A binder for this site has to handle grease and charge at once. The target, a cytotoxin from Selenomonadales, offers a patch of helix and strand where leucines, isoleucines and a valine lie among arginines and glutamates. Covering the hydrocarbon means placing side chains close to those charges, which are costly to bury without a partner.

The target sequence is: MPKISRSDKFIKELRKLVGKGVLTIEQVEKFLRLIEENPRHPSLRIKKIQGTADIFEASVNMSVRVSFQYIKPDTVYLRNIGEHDMTLKRP

The starting binder, a nanobody, is: QVQLVESGGGLVQAGGSLRLACIASGRTDSLKAEAWFRQAPGKEREFVAAIALLIEYTYYGESVKGRFTISRDNAKNTVYLQMNRLKPEDTAVYFCAAPPRFVLYGEEESKYTFWGQGTQVTVSS

In silico complex, binder last:
Amino acid sequence: MPKISRSDKFIKELRKLVGKGVLTIEQVEKFLRLIEENPRHPSLRIKKIQGTADIFEASVNMSVRVSFQYIKPDTVYLRNIGEHDMTLKRP
Amino acid sequence: QVQLVESGGGLVQAGGSLRLACIASGRTDSLKAEAWFRQAPGKEREFVAAIALLIEYTYYGESVKGRFTISRDNAKNTVYLQMNRLKPEDTAVYFCAAPPRFVLYGEEESKYTFWGQGTQVTVSS
């Protein structure tokens, strides 16, 4: 199973989204569990972000996305979390 | 496959402070959260505080809000409970706990599968 790490920016963004009520801690828990245990799960909707070499996007809920990278040998690095197309503009 | 060990318990006068430590060992890279529970004689175990480690999110029971602070040592594997303005009602055995790796947070003790042995905190009047 992959190791999960994250940027400091990810934490700040996550706190803002939770404070706005568009993201719950339970949704974050489900997302992290899927990344660890079933990263091919269709609900993650993983896609490579156009215009980047190695940055991907996954869905947390209908409106919230996470940008991340795979870091060899075994790490998923969570970069940004945001609504709509924000992760595409700032992957 | 995580082992948890508490330290820092003891006797303190009402109004005083103590700092508890929870030291994790074993497969600590899979830890998602750590929590403190307490059990006074003749009472049910009570949720005190928790921290979701990956996302650095903190939670407190109503009886300790504003008096207790949970934090993590950035260096590693140690979670602290700073207990200020202690009352005789805070007298209890304090337990450190951790959930399975796929559970991030919860106030219910049934979400926690790894437990320390407990450390006694006694607050004298």
């Amino acid at each position: 199973m992959p190791k999960i790490s994250r940027s400091d920016k990810f934490i700040k963004e996550l706190r803002k989204l939770v404070g706005k009520g568009v993201l719950t801690i339970e949704q974050v828990e489900k997302f992290l569990r899927l990344i660890e245990e079933n990263p091919r799960h269709p609900s993650l909707r993983i896609k490579k972000i156009q215009g980047t070499a190695d940055i991907f996007e996954a869905s947390v809920n209908m409106s919230v996305r996470v940008s991340f990278q795979y870091i060899k040998p075994d790490t998923v690095y969570l970069r940004n979390i945001g609504e709509h197309d924000m992760t595409l503009k700032r992957p | 496959q995580v082992q948890l060990v508490e330290s820092g318990g003891g006797l303190v006068q009402a109004g005083g402070s103590l700092r508890l430590a929870c030291i994790a060992s074993g497969r600590t890279d899979s830890l998602k959260a750590e929590a403190w529970f307490r059990q006074a004689p003749g009472k049910e175990r009570e949720f005190v505080a928790a921290i979701a480690l990956l996302i650095e999110y903190t939670y407190y029971g109503e009886s300790v809000k504003g008096r207790f602070t949970i934090s993590r040592d950035n260096a590693k594997n140690t979670v602290y409970l700073q207990m200020n303005r202690l009352k005789p009602e805070d007298t209890a055995v304090y337990f450190c706990a951790a959930p399975p790796r796929f559970v991030l947070y919860g106030e219910e003790e049934s979400k926690y599968t790894f437990w320390g042995q407990g450390t006694q905190v006694t607050v004298s009047s």

Every structure and binding outcome here is a computed prediction, with no assay behind it. Residues are numbered sequentially along each chain, not by an antibody scheme. Each trial makes substitutions in the baseline, the best binder so far.

At the outset, the binder's CDR2 loop lays Leu54, Ile55 and Tyr57 against hydrophobic target residues, while its Glu56 pairs with target Arg6 and Arg15. Lys32 in CDR1 pairs with target Glu36, and CDR3 meets target Glu29 and Arg33.

## Trial 1: Positions 99 and 105

What do p.Pro99Val and p.Tyr105Leu do, when Pro99 has no steady target contact and Tyr105 only grazes target Glu29? The modelled interface improves greatly, and both enter the baseline. The new side chains touch no more than the old, but binder Leu104 now also rests on target Glu26. CDR3 may sit more comfortably, though the contacts hardly explain so large a gain.

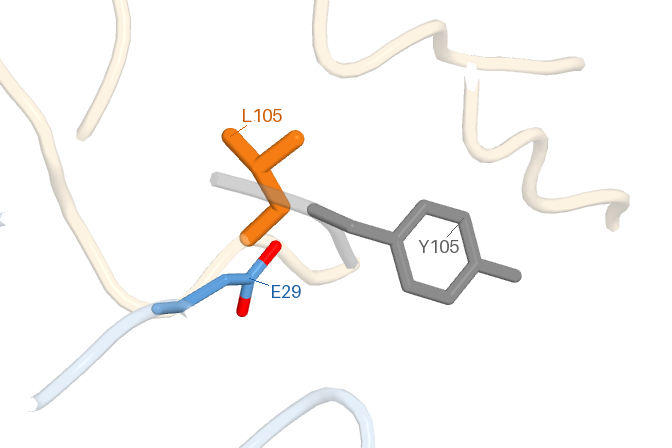
The p.Tyr105Leu substitution beside target Glu29, with the old side chain gray, the new one orange and target residues blue. Throughout, dashed lines are the polar contacts of just the one model drawn; the description keeps to bonds found in a majority of the models.

## Trial 2: Three CDR2 positions

Binder Leu54 covers target Ile4, Ser5, Arg6 and Leu32; Ile55 covers target Ile11, Leu14, Ile25 and Val28; and Tyr59 hydrogen-bonds to target Glu29. How do p.Leu54Ile, p.Ile55Phe and p.Tyr59Gly fare? The modelled interface deteriorates. The pose shifts, Ile54 keeps only a backbone hydrogen bond to target Arg6, and Gly59 loses contact. Phe55 moves toward target Phe10 and Leu78, which apparently cannot repay the losses.

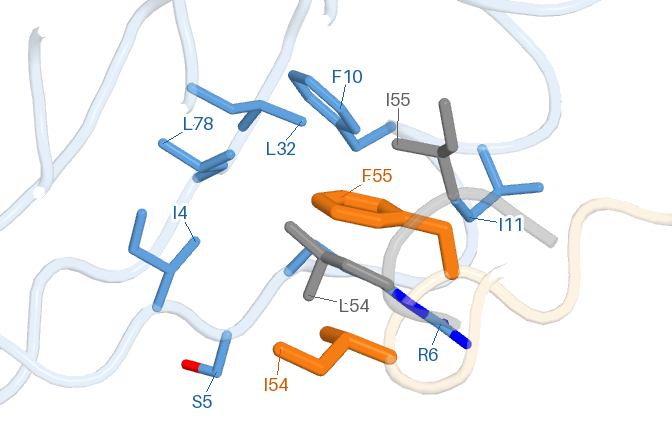
The p.Ile55Phe and p.Leu54Ile substitutions among target Ile4, Arg6, Phe10, Ile11, Leu32 and Leu78.

## Trial 3: Histidine and threonine

What follows p.Ile55His and p.Leu105Thr, replacing an isoleucine in the target's hydrophobic patch and a leucine that brushes target Glu29? A large deterioration of the modelled interface follows. Neither newcomer holds a steady contact, and binder Leu54 loses target Ile4, Ser5 and its bond to Arg6. Polar histidine probably suits this oily patch poorly.

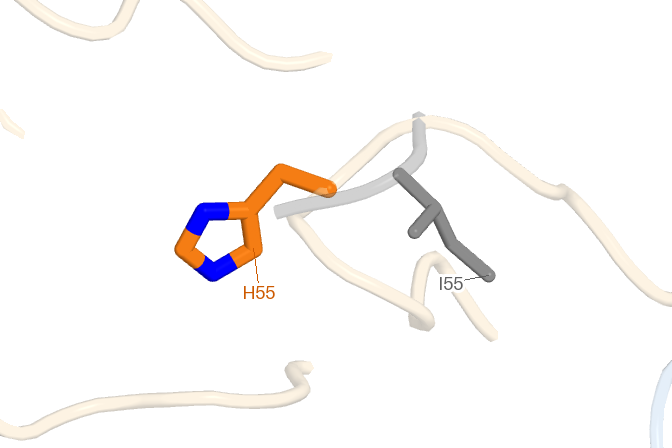
The p.Ile55His substitution, with the old binder laid onto the new pose and no target residue near enough to draw.

## Trial 4: Two threonines

Binder Pro100 skims target Glu36, and Leu104 lies against target Glu26 and Glu29. What about p.Pro100Thr with p.Leu104Thr? The modelled interface improves, and the baseline takes both. Thr100 has no steady contact, and Thr104 keeps only Glu26. A small polar residue may suit these acidic neighbours better than leucine, although removing the proline could matter as much.

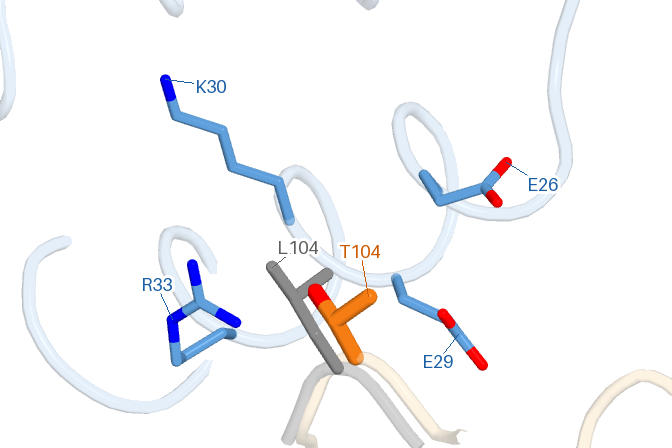
The p.Leu104Thr substitution near target Glu26, Glu29, Lys30 and Arg33.

## Trial 5: Aromatics at 54 and 55

Binder Leu54 and Ile55 together span the target's hydrophobic patch from Ile4 to Ile25. How does it receive p.Leu54Tyr and p.Ile55Phe? The modelled interface deteriorates sharply. Tyr54 lacks the Ser5 contact and the backbone bond to Arg6 on the target, Phe55 leaves target Ile11 and Leu14, and binder Glu56 loses its Arg6 salt bridge. Two rings may crowd the loop out of position.

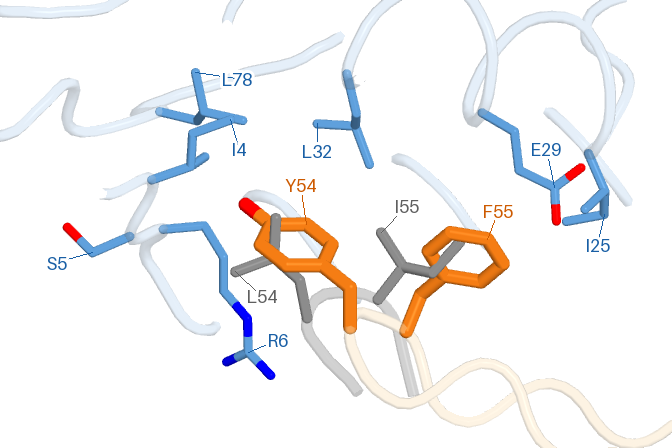
The p.Leu54Tyr and p.Ile55Phe substitutions with target Ile4, Ser5, Arg6, Ile25, Glu29 and Leu32.

## Trial 6: Moving a charge

Binder Leu54 sits on target Ile4 and Leu32, while Glu56 bridges target Arg6 and Arg15. What if p.Leu54Asp and p.Glu56Tyr relocate the acid? The modelled interface deteriorates heavily. Asp54 gives up the packing and lies near target Glu36, a like charge, while Tyr56 merely brushes the arginines. Repulsion and lost salt bridges probably both contribute.

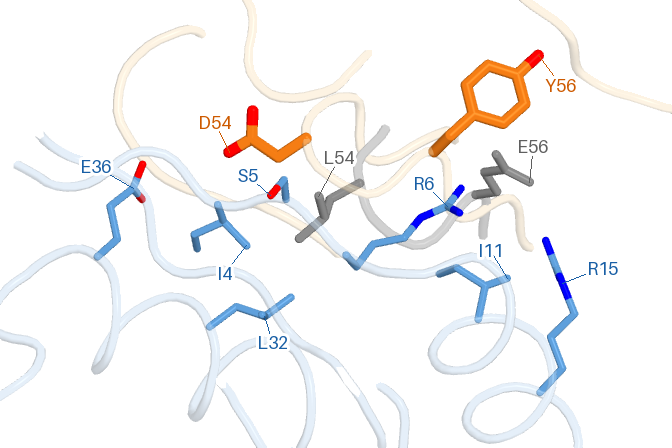
The p.Leu54Asp and p.Glu56Tyr substitutions with target Ile4, Arg6, Arg15, Leu32 and Glu36.

## Trial 7: Positions 54, 101 and 104

What happens when p.Leu54Asp comes with p.Arg101Tyr and p.Thr104Ile, replacing the leucine on target Ile4, an arginine paired with target Glu37 and a threonine on target Glu26? The deterioration of the modelled interface is large. In a shifted pose, Asp54 again approaches target Glu36 and Tyr101 has no steady partner. Ile104 reaches target Ile25, Val28 and Glu29, but binder Ile55 loses the first two, so the added packing looks like a mere exchange.

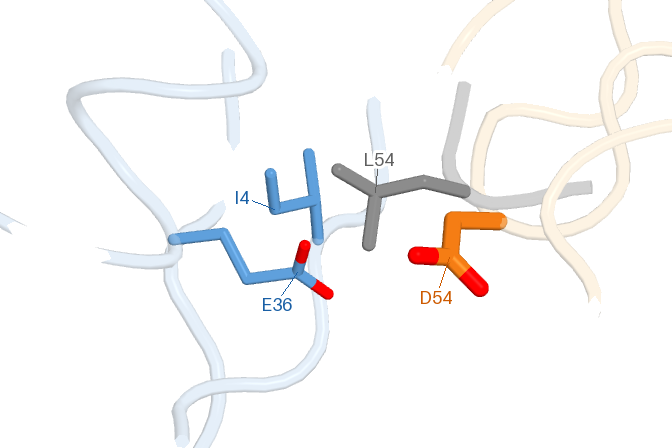
The p.Leu54Asp substitution near target Ile4 and Glu36, with the old binder laid onto the new pose.

## Trial 8: Tryptophan and asparagine

Binder Ile55 nestles among target Ile11, Leu14, Ile25 and Val28, and Arg101 pairs with target Glu37. Where do p.Ile55Trp and p.Arg101Asn lead? The modelled interface deteriorates markedly. Trp55 keeps all but Ile11 and hydrogen-bonds to target Glu29, yet binder Tyr59 and Leu105 lose their own bonds to that glutamate. The ring may displace them, and neutral Asn101 cannot preserve the salt bridge.

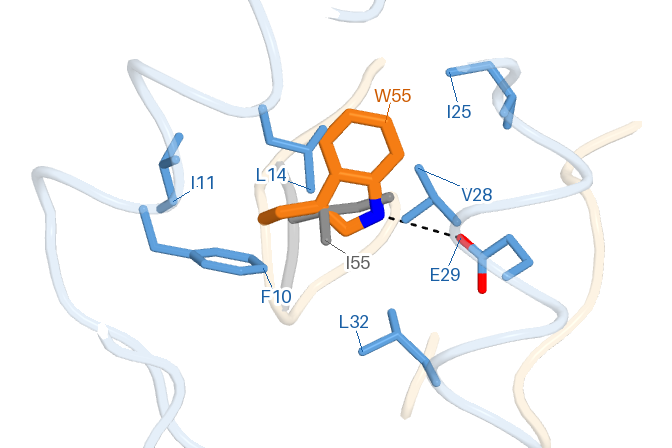
The p.Ile55Trp substitution amid target Ile11, Leu14, Ile25, Val28 and Glu29.

## Trial 9: Swapping neighbours

Binder Ile55 and Tyr57 both contact target Ile25, while Val103 grazes target Glu29 and Arg33. What comes of p.Ile55Tyr, p.Tyr57Ile and p.Val103Ala? The modelled interface deteriorates by a wide margin. Ile57 and Ala103 touch what their predecessors did. Tyr55 drops target Ile11 and Ile25 and bonds to Glu29, which binder Tyr59 releases, again suggesting that a ring at 55 fits awkwardly.

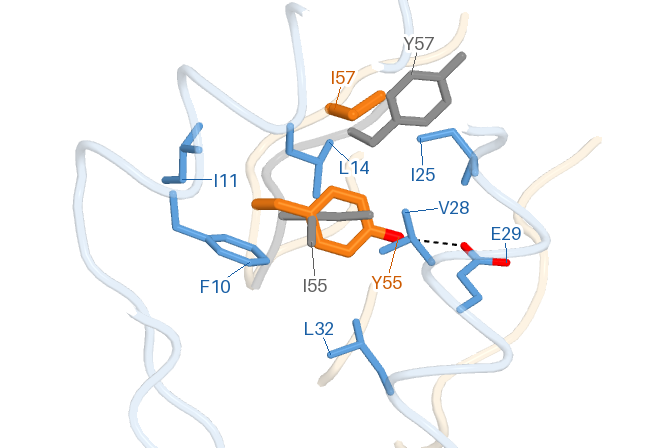
The p.Ile55Tyr and p.Tyr57Ile substitutions with target Ile11, Leu14, Ile25, Val28 and Glu29.

## Trial 10: Positions 52, 108 and 109

None of binder Ala52, Glu108 and Glu109 touches the target steadily. Do p.Ala52Leu, p.Glu108Asn and p.Glu109Gln matter? They do: the modelled interface improves, and all three join the baseline. Leu52 now leans on target Glu29, although binder Tyr59 loses its bond there and Ile55 leaves target Ile25 and Val28. Asn108 and Gln109 stay out of contact. The new packing may help, as may shedding two negative charges when the target's helix carries several glutamates.

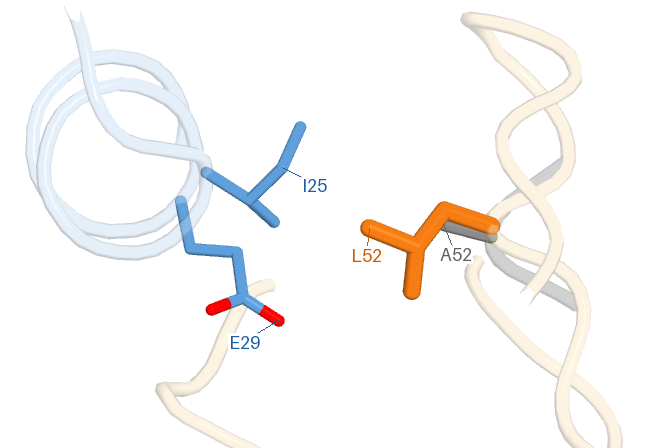
The p.Ala52Leu substitution beside target Ile25 and Glu29.

## Trial 11: Hydroxyls at 55 and 103

Binder Ile55 now rests on target Leu14, and Val103 still skims target Glu29 and Arg33. What is the effect of p.Ile55Thr and p.Val103Thr? The modelled interface deteriorates. Thr55 only brushes the patch, probably being too small and polar for it. Thr103 gains a backbone bond to target Glu29, but binder Leu105 loses one.

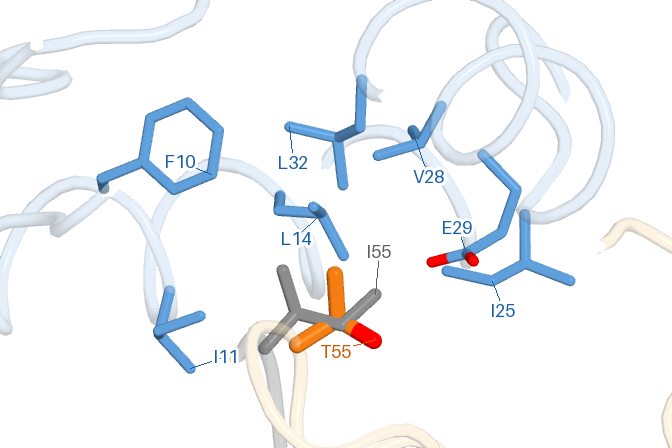
The p.Ile55Thr substitution facing target Ile11, Leu14, Ile25, Val28 and Leu32.

## Trial 12: Shorter side chains

Binder Lys32 pairs with target Glu36, and Glu56 bridges target Arg6 and Arg15 while touching Ile11. How do p.Lys32Thr and p.Glu56Asp compare? With these, the modelled interface deteriorates. Thr32 loses contact, Asp56 barely reaches Arg15, and binder Arg101 parts from target Glu37. Aspartate keeps the charge but seems too short to span the arginines.

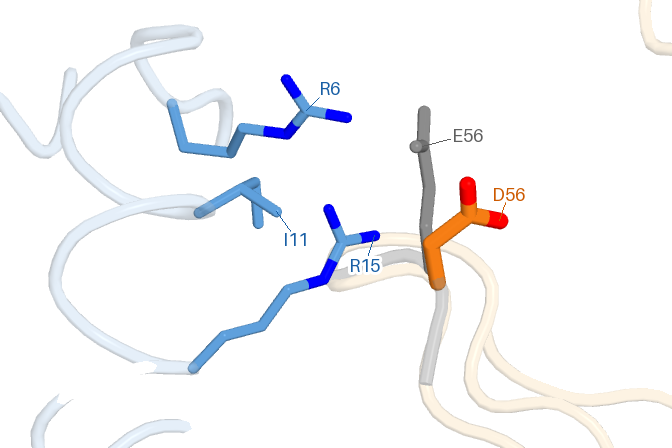
The p.Glu56Asp substitution with target Arg6, Ile11 and Arg15.

## Trial 13: Aromatics at 101 and 102

Beside binder Arg101 and its salt bridge to target Glu37, Phe102 covers target Ile4, Leu32, Arg33 and Glu36. What do p.Arg101Tyr and p.Phe102Trp bring? The result is a deterioration of the modelled interface. Tyr101 finds no steady partner, and Trp102 loses Ile4 while hydrogen-bonding to Glu36. That bond probably falls short of replacing both a salt bridge and a hydrophobic contact.

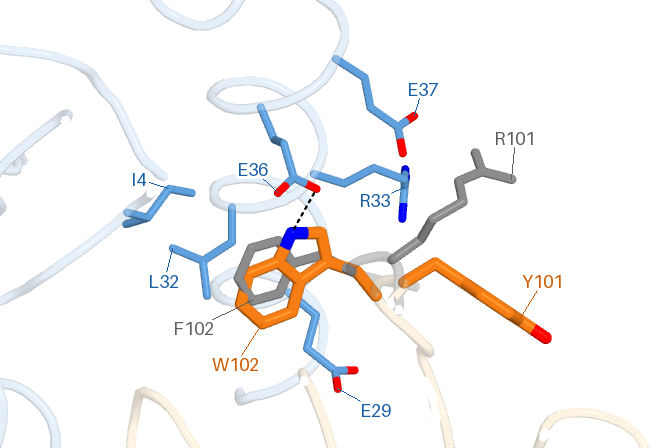
The p.Phe102Trp and p.Arg101Tyr substitutions with target Ile4, Leu32, Arg33, Glu36 and Glu37.

## Trial 14: Phenylalanine and tyrosine

What if p.Arg101Tyr, removing the partner of target Glu37, is combined with p.Leu54Phe on the target's Ile4 to Arg6 stretch? The modelled interface deteriorates here too. Phe54 retains every leucine contact and adds target Leu78, whereas Tyr101 only grazes target Glu36. The missing salt bridge is the likelier cause, though neither substitution is tested alone.

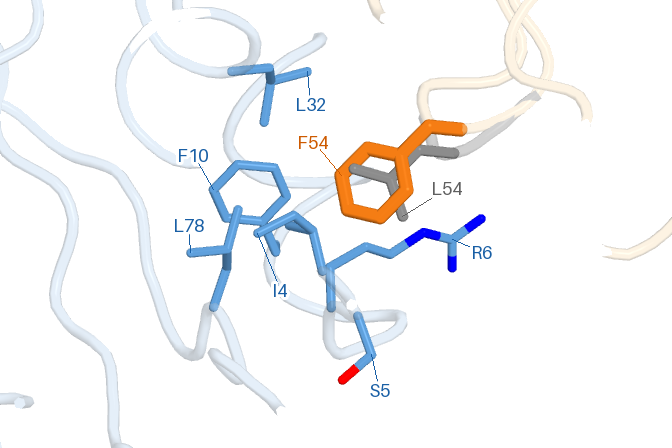
The p.Leu54Phe substitution among target Ile4, Ser5, Arg6, Phe10, Leu32 and Leu78.

## Trial 15: Trading ring and chain

Binder Leu52 leans on target Glu29, and Phe102 stretches from target Ile4 to Glu36. How do p.Leu52Phe and p.Phe102Ile turn out? The modelled interface deteriorates steeply. Phe52 still meets Glu29, while Ile102 gains Glu29 but loses Ile4 and Glu36. Hydrophobicity alone seems insufficient at 102, where shape and reach may count.

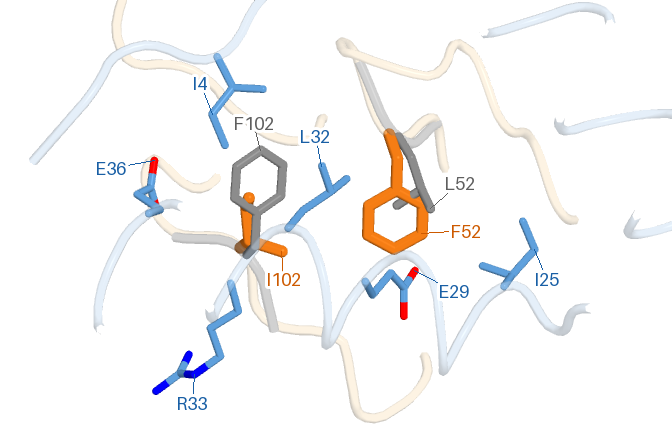
The p.Phe102Ile and p.Leu52Phe substitutions with target Ile4, Glu29, Leu32, Arg33 and Glu36.

## Trial 16: Positions 57 and 105

Binder Tyr57 lies on target Ile25, and Leu105 makes a backbone hydrogen bond to target Glu29. What results from p.Tyr57Ile and p.Leu105Tyr? The modelled interface deteriorates greatly. Ile57 keeps Ile25, but the restored Tyr105 barely meets Glu29. This agrees with trial 1 in suggesting a preference for leucine at 105, although the contacts change little for such a drop.

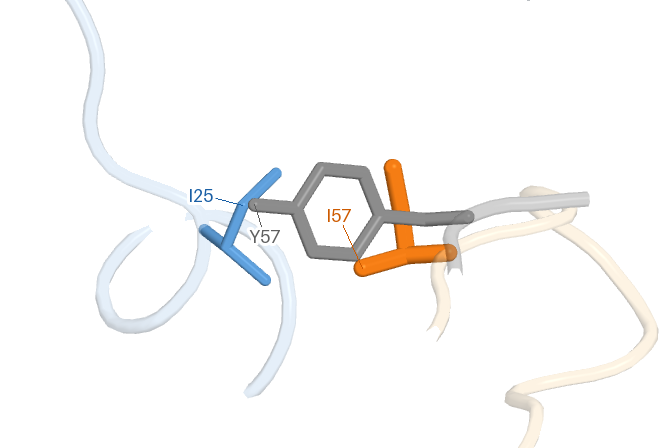
The p.Tyr57Ile substitution next to target Ile25.

## Trial 17: Opposite charges in CDR3

Binder Val103 hardly touches target Glu29 and Arg33, and Thr104 rests on target Glu26. What do p.Val103Lys and p.Thr104Glu do? The modelled interface holds about level, and the baseline stays. Lys103 settles against target Arg33 and Glu37, while Glu104 loses contact. Elsewhere, binder Asp29 pairs with target Lys3, and Tyr59 takes over from Leu52 and Leu105 at target Glu29. Gains and losses appear to cancel.

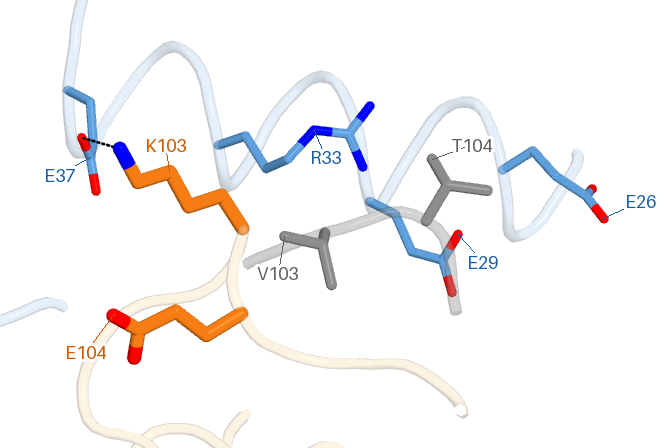
The p.Val103Lys and p.Thr104Glu substitutions with target Glu26, Glu29, Arg33 and Glu37.

## Trial 18: Positions 57, 101 and 102

Binder Tyr57 contacts target Ile25, Arg101 pairs with target Glu37, and Phe102 covers target Ile4 and Leu32. What follows p.Tyr57Phe, p.Arg101Lys and p.Phe102Ser? The modelled interface suffers a large deterioration. The pose shifts, Phe57 moves to target Leu14 and Arg15, Lys101 has no steady contact, and Ser102 just brushes target Arg33. Losing the ring at 102 plausibly unseats the binder, whose Leu54 also drops its bond to target Arg6.

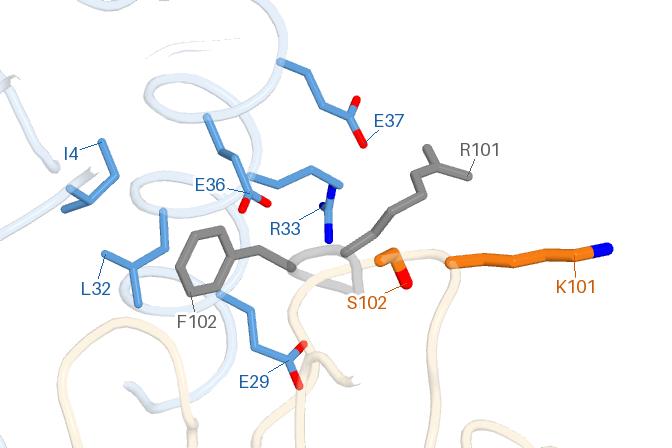
The p.Phe102Ser and p.Arg101Lys substitutions with target Ile4, Leu32, Arg33, Glu36 and Glu37.

## Trial 19: Aspartate and asparagine

What about p.Phe102Asp and p.Leu105Asn, replacing the ring that reaches target Ile4 and Glu36 and the leucine bonded to target Glu29? The modelled interface deteriorates severely. Asp102 hydrogen-bonds to the backbone of target Arg33 but loses Ile4 and sits near the like charge of Glu36. Asn105 loses contact, and binder Arg101 its salt bridge. As at 54, an acid near target Glu36 seems costly.

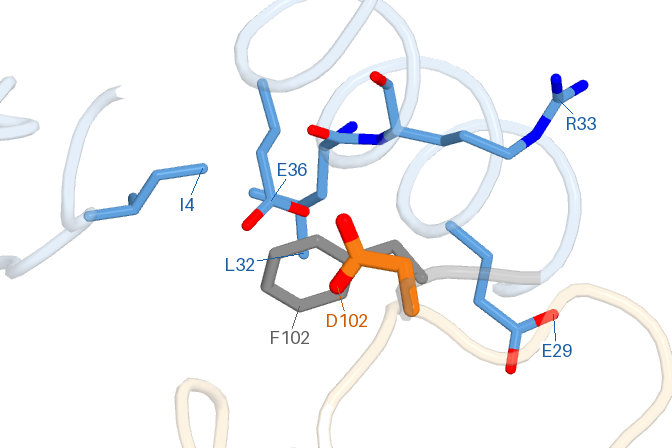
The p.Phe102Asp substitution with target Ile4, Leu32, Arg33 and Glu36.

## What this target wants

The best design comes from trial 10 and is predicted to bind far better than the start, with a confidently modelled interface. It carries p.Ala52Leu, p.Pro99Val, p.Pro100Thr, p.Leu104Thr, p.Tyr105Leu, p.Glu108Asn and p.Glu109Gln.

Its sequence is: QVQLVESGGGLVQAGGSLRLACIASGRTDSLKAEAWFRQAPGKEREFVAAILLLIEYTYYGESVKGRFTISRDNAKNTVYLQMNRLKPEDTAVYFCAAVTRFVTLGENQSKYTFWGQGTQVTVSS

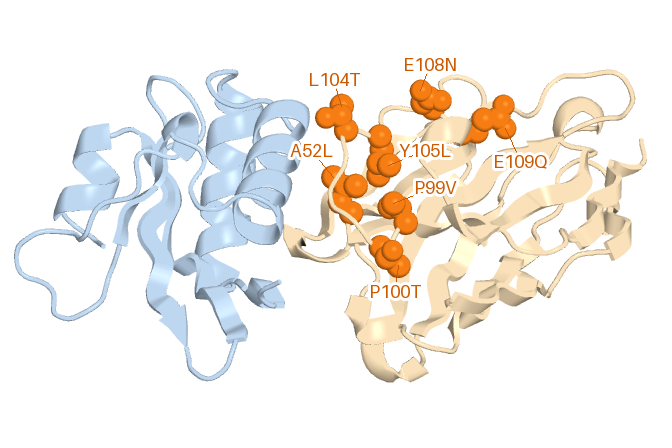
The final complex, with the target pale blue, the binder pale orange and side chains that differ from the start as orange spheres.

Since substitutions always come in groups, single-position preferences are inferences. The predictions favor a hydrophobic core of binder Leu54 on target Ile4, Ser5, Arg6 and Leu32, Ile55 on target Leu14, Tyr57 on target Ile25, and Phe102 reaching from target Ile4 to Glu36. Around it they favor long charged side chains: binder Glu56 for target Arg6 and Arg15, Lys32 for target Glu36, and Arg101 for target Glu37.

The gains all come from sparing those residues and adjusting others. The favored choices are leucines at binder positions 52 and 105 by target Glu29, threonine at 104 by target Glu26, and, away from direct contact, valine and threonine at 99 and 100 and neutral residues at 108 and 109. The predictions weigh against acids at 54 or 102, rings or polar groups at 55, and shortening or neutralizing the salt-bridge partners.